The target is a DUF1492 domain-containing protein from Clostridium sp.

Target sequence: MTYQEKVKFLKRYQQIDMEINQLLLEKSEIFALGTKITPTYSNMPKGTGTSDKVQSTIEKLEAQENKINQKVDLLYKVKEDIEKTLYTVKDDTLRVLLRYRYINGLTWEKIAVNMHYTYQWVCKLHGEALRKLRVDSN

Starting nanobody, numbered sequentially rather than by an antibody scheme: EVQLVESGGGLVQPGGSLRLSCTASGMIDSLRLMGWYRQAPGNQRELAATISNGGSAVYADSVKGRFTISRDKNTVYLQMNSLKPEDTAVYYCHLTLYSIGAGVQDYWGQGTQVTVSS

However plausible, the structures and binding effects described here are all computed predictions, not measurements.

The first candidate carries the binder mutations Leu33→Phe/Asn53→Phe/Ile100→Val, and its predicted binding moves sharply downward. In the parent sequence, Leu33 of CDR1 rests against target Leu24 and Leu25, Asn53 of CDR2 hydrogen-bonds to target Asn21, and Ile100 of CDR3 meets target Tyr76. The candidate cannot be placed reliably. Phenylalanine cannot supply that hydrogen bond, and the rings may crowd the target helix. The parent sequence stays.

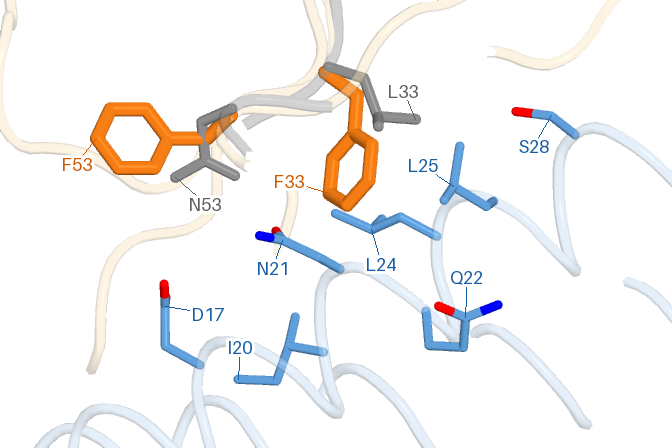
Leu33→Phe/Asn53→Phe overlaid on the parent pose near target Asn21, Leu24 and Leu25, with old side chains gray, new ones orange and target residues blue. The close-ups each come from a single predicted structure, whose polar contacts are dashed; the text goes by what most predictions agree on, which may be fewer bonds.

Val58→Leu/Tyr98→Ile/Val104→Ile is expected to strengthen the complex greatly. In CDR2, residue 58 trades target Leu25 for Ser28 while keeping Glu29. In CDR3, Tyr98 hydrogen-bonds to target Asp17 and spreads over a broad hydrophobic patch, whereas Ile98 retains only Val72. Ile104 settles against target Ile68, which valine merely grazes, and binder Arg32 gains a hydrogen bond to target Asn21. Removing the ring may let the loops seat better, although no mutation can be credited alone. This candidate becomes the parent sequence.

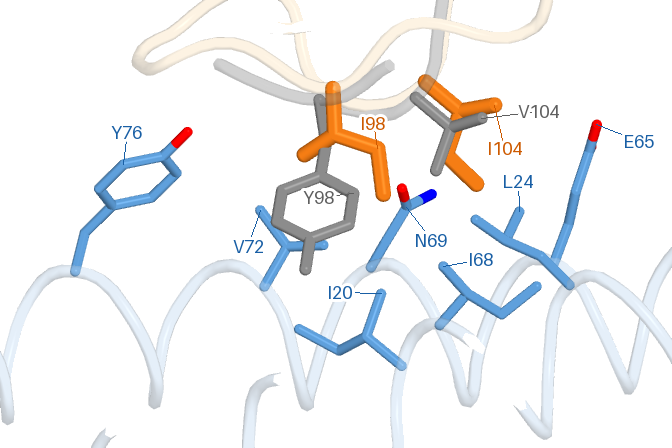
Tyr98→Ile/Val104→Ile with target Leu24, Ile68, Val72 and Tyr76.

If Leu33→Met/Thr50→Tyr/Ser52→Ala is introduced, the binder is predicted to bind far worse. Met33 still touches target Leu24 and Leu25, and Tyr50 of CDR2 leans on target Ser28. However, Ala52 loses serine's faint contact with target Asn21, and binder Asn53 loses its hydrogen bond there, perhaps because the bulky tyrosine displaces the loop. The mutations are dropped.

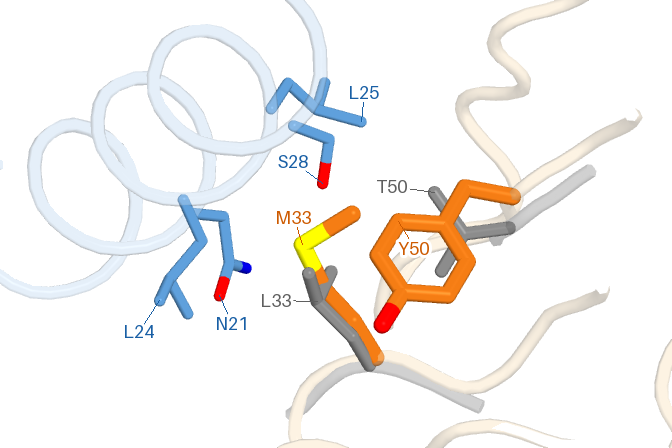
Leu33→Met/Thr50→Tyr beside target Leu24, Leu25 and Ser28.

Leu97→Gln/Ile100→Val/Asp106→His, all in CDR3, seems to help modelled binding. Asp106 holds a negative charge near target Glu65, whereas His106 lies against that glutamate and hydrogen-bonds to it, plausibly turning repulsion into attraction. Binder Ile104 also gains a backbone hydrogen bond with target Asn69. Val100 stays on target Tyr76, and residue 97 makes no lasting contact in either form. All three mutations enter the parent sequence.

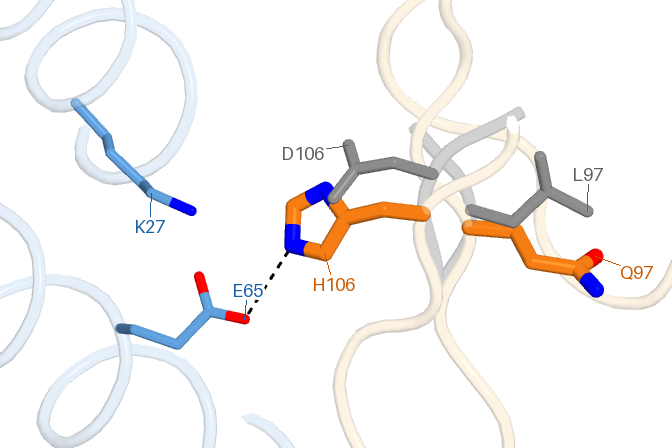
Asp106→His/Leu97→Gln, shown with target Lys27 and Glu65.

For Ser56→Lys/Leu58→His/Ser99→Ala, the predicted direction of binding is steeply downward. The parent's serines only brush the target, while Leu58 sits against target Ser28 and Glu29. Losing that aliphatic contact is a possible cause, but the candidate has no dependable pose in which to check. It is set aside.

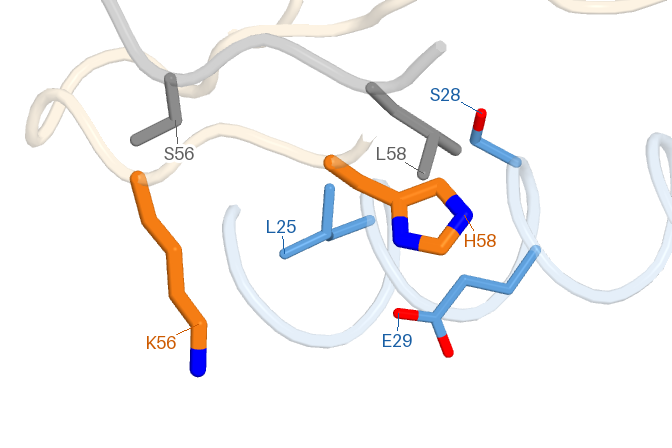
Leu58→His/Ser56→Lys near target Leu25, Ser28 and Glu29.

Leu58→Val/Val100→Ile/His106→Asp, which restores three starting residues, is expected to weaken the complex. Val58 shifts from target Ser28 back to Leu25, and Ile100 keeps target Tyr76. Asp106 forms a salt bridge with target Lys27, but again faces the like charge of Glu65 and lacks histidine's hydrogen bond. The bridge apparently cannot offset the combined losses, and the parent sequence stands.

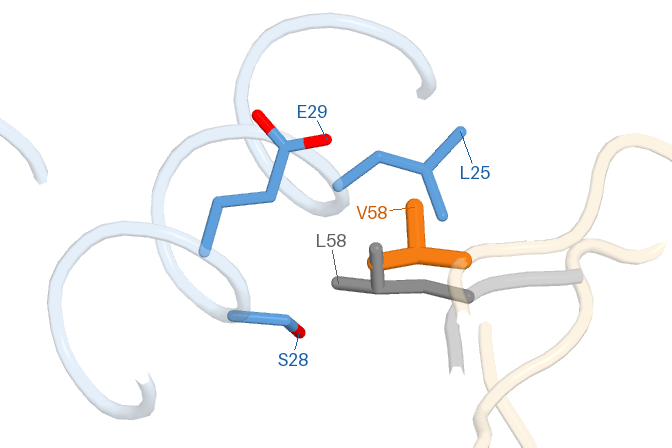
Leu58→Val beside target Leu25, Ser28 and Glu29.

If Arg32→Gly/Asn53→Leu/Ile98→Leu is made, computed binding becomes much worse. In the parent sequence, Arg32 of CDR1 forms a salt bridge with target Asp17 and joins binder Asn53 in hydrogen-bonding to target Asn21. Glycine and leucine have no side-chain groups for these bonds, which may explain why no credible complex emerges. Reshaping residue 98 against target Val72 could also contribute. Nothing is carried forward.

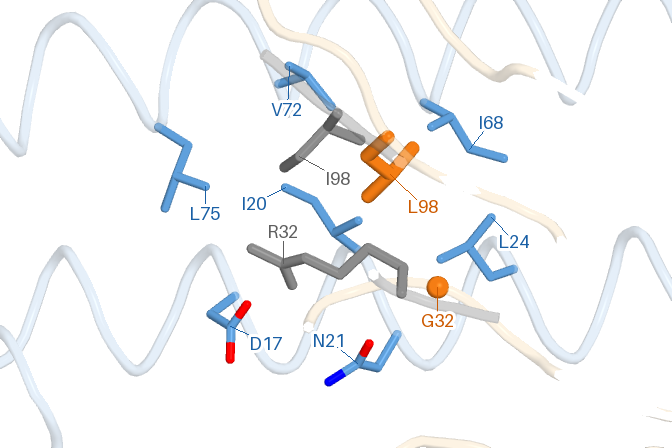
Ile98→Leu/Arg32→Gly with target Asp17, Asn21, Leu24 and Val72.

Ser56→Thr/Leu58→Gly/Gly103→Asp appears to hurt predicted binding severely, and is not kept. Its placement is uncertain, so any explanation rests on the parent's contacts. Gly58 removes the side chain that meets target Ser28 and Glu29, while Asp103 brings a charge to a CDR3 position that skims target Asn69 and the nonpolar Val72.

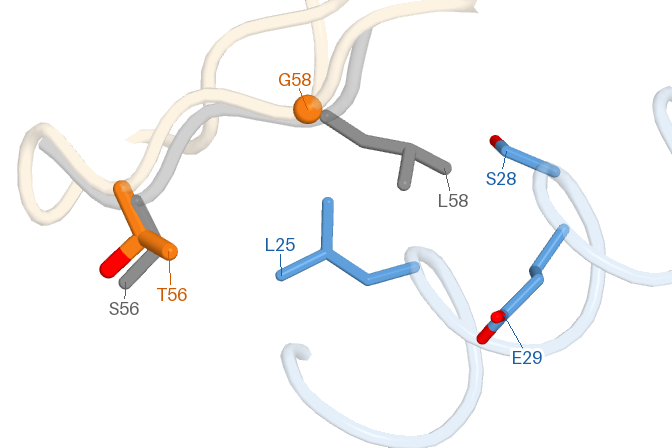
Leu58→Gly/Ser56→Thr superimposed on the parent pose, with target Leu25, Ser28 and Glu29.

With Ser30→Ile/Gly54→Thr/Gly103→Tyr, predicted binding moves downward. Ile30 of CDR1 loses a marginal contact with target Tyr76, and Thr54 remains at the fringe of target Asn21. Tyr103 gains packing against target Asn69, Val72 and Asp73, with a hydrogen bond to the last. The contacts do not explain the decline, though the loops may need their glycines' conformational freedom. The parent sequence is retained.

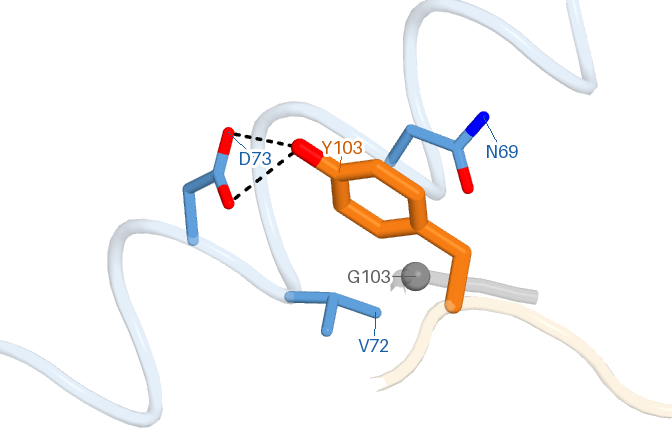
Gly103→Tyr with target Asn69, Val72 and Asp73.

Arg32→Asn/Ser52→Gln/Leu58→Arg is expected to weaken the complex greatly, and is discarded. No trustworthy arrangement is found. The short, neutral Asn32 cannot reproduce the salt bridge to target Asp17, and Gln52 may crowd target Asn21. Arg58 could in principle pair with target Glu29, but there is no sign of a rescue.

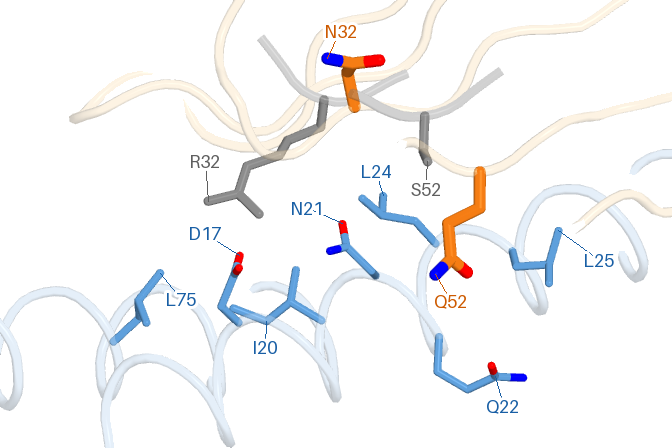
Arg32→Asn/Ser52→Gln near target Asp17, Asn21 and Leu24.

If the binder takes Arg32→Lys/Ser99→Val/His106→Phe, it is predicted to bind worse. Lys32 preserves arginine's contacts and Val99 remains peripheral, but Phe106 gives up the hydrogen bond to target Glu65 and only grazes Lys27. Binder Ile104 loses its hold on target Glu65 and Asn69, and the salt bridge from framework Asp61 to target Lys36 disappears. These losses probably outweigh gains elsewhere, including a backbone hydrogen bond between binder Val100 and target Tyr76. The candidate is not adopted.

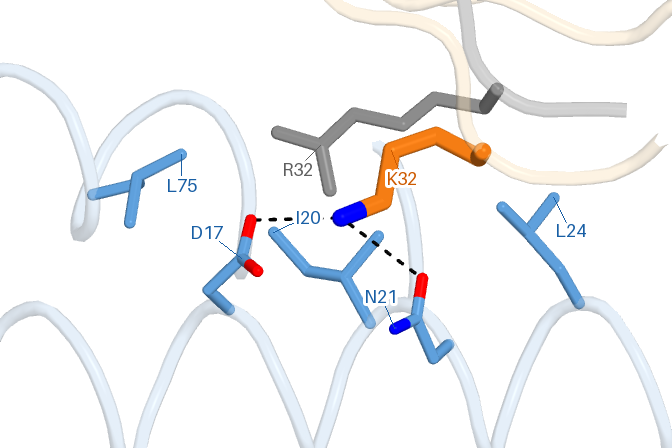
Arg32→Lys with target Asp17, Asn21 and Leu24.

Ser30→Ile/Thr50→Trp/Asn53→Gln seems very damaging to modelled binding, and the parent sequence stays. No clear binding mode emerges. Thr50 lies just within reach of target Leu25 and Ser28, where tryptophan may not fit, and the longer Gln53 may misplace the amide that bonds to target Asn21.

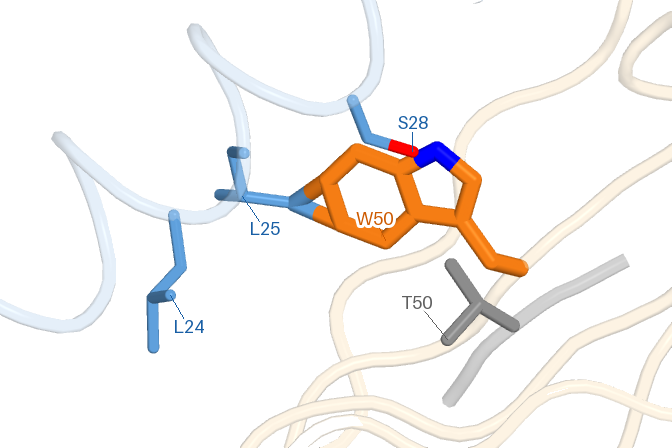
Thr50→Trp near target Leu24, Leu25 and Ser28.

Gln97→Leu/Gly103→Ala/Ile104→Gly sends predicted binding sharply downward. Residue 97 still has no stable contact, and Ala103 remains marginal. Ile104, by contrast, nestles among target Leu24, Glu65 and Ile68 and makes a backbone hydrogen bond with Asn69. Gly104 keeps none of this, and binder His106 also loses its bond to target Glu65, suggesting that isoleucine anchors this stretch of CDR3. The mutations are dropped.

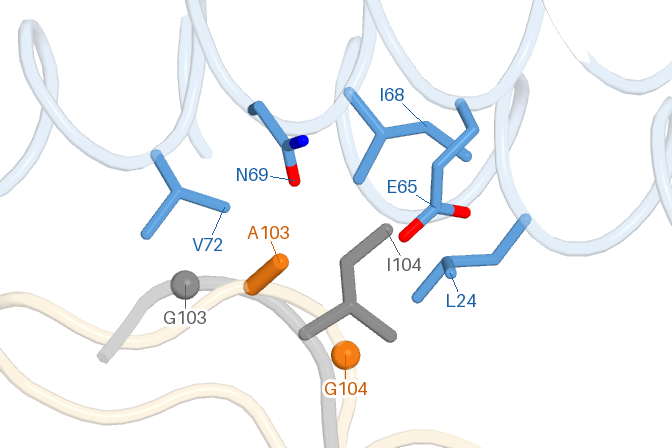
Ile104→Gly/Gly103→Ala with target Leu24, Glu65, Ile68 and Asn69.

Thr50→Asn/Ser99→Met/Val100→Phe is expected to weaken the complex. Asn50 gains a hydrogen bond to target Ser28, and Phe100 keeps its packing on target Tyr76 while adding a backbone hydrogen bond. Met99 hardly engages. Framework Leu47, however, leaves target Ala32, so the local gains may come at the expense of overall seating. The parent sequence is unchanged.

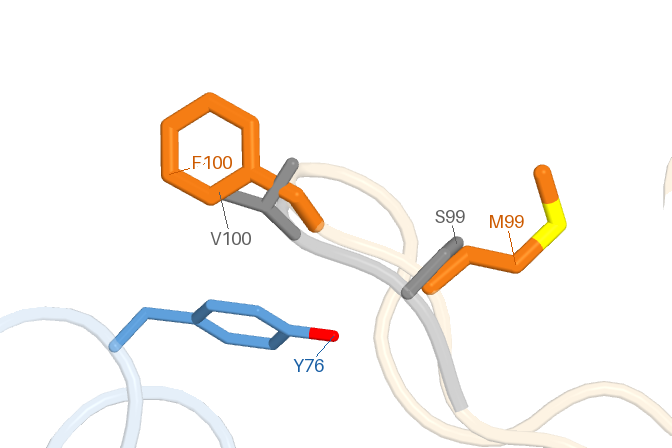
Val100→Phe/Ser99→Met beside target Tyr76.

If Gly54→Tyr/Ser56→Ile/Ile98→Lys is introduced, binding is predicted to be far worse. Tyr54 hydrogen-bonds to target Asp17 and contacts Met18 and Asn21, while Ile56 meets target Leu25. Lys98 leaves target Val72 to stretch past Leu75 and Tyr76 and hydrogen-bond to Tyr13. Binder Ile104 exchanges target Glu65 for Val72. The added contacts do not account for the result, but a charge in largely hydrophobic surroundings may be costly. The candidate is set aside.

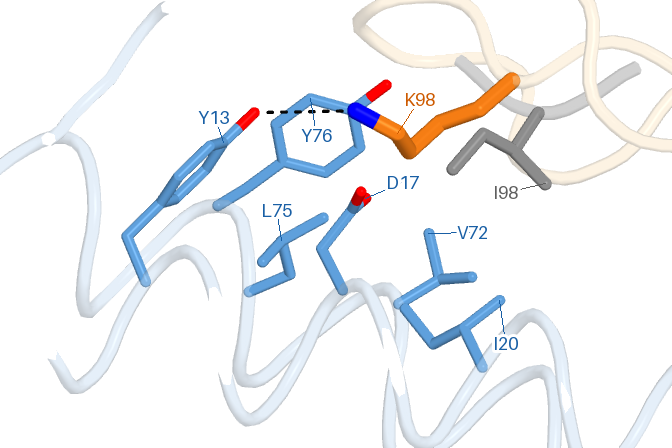
Ile98→Lys with target Tyr13, Val72, Leu75 and Tyr76.

Arg32→Lys/Leu33→Val/Ser52→Arg appears to hurt computed binding greatly, and is not kept. The complex cannot be modelled with confidence. Because Lys32 preserves its contacts in an earlier candidate, suspicion falls more on the other mutations: Val33 may fall short of target Leu24 and Leu25, and Arg52 may be too large beside target Asn21.

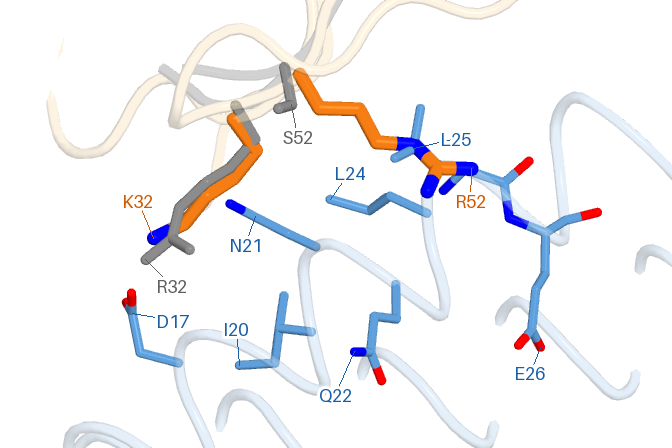
Arg32→Lys/Ser52→Arg overlaid on the parent pose near target Asp17, Asn21 and Leu25.

The best design overall carries Val58→Leu/Leu97→Gln/Tyr98→Ile/Ile100→Val/Val104→Ile/Asp106→His. It is predicted to bind far better than the starting nanobody, with moderate confidence in the modelled interface.

Final sequence: EVQLVESGGGLVQPGGSLRLSCTASGMIDSLRLMGWYRQAPGNQRELAATISNGGSALYADSVKGRFTISRDKNTVYLQMNSLKPEDTAVYYCHLTQISVGAGIQHYWGQGTQVTVSS

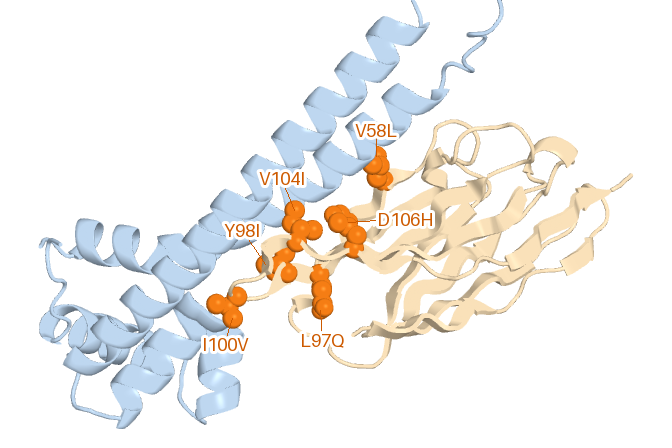
The whole final complex, with the target pale blue, the binder pale orange and side chains that differ from the start as orange spheres.

Against this helical surface, the predictions favor aliphatic packing framed by well-placed polar groups. In CDR3, that means Ile98 on target Val72, Val100 on target Tyr76, and Ile104 between target Leu24 and Ile68, with a hydrogen-bonding histidine at 106 facing target Glu65. In the other loops, it means a long, positive Arg32 for target Asp17, the short amide of Asn53 for target Asn21, Leu33 on target Leu24 and Leu25, and Leu58 on target Ser28 and Glu29. Framework Tyr37, Leu47 and Asp61 complete the interface at target Phe31, Ala32 and Lys36, respectively.

Since the mutations come in groups, the preferences at single positions remain inferences. The predictions disfavor binders with bulky residues at 50 or 52, replacements for the glycines at 54 and 103, glycine at 58 or 104, lysine at 98, or aspartate or phenylalanine at 106. They favor preserving the fit of the central contacts over adding new ones with larger side chains at the edges.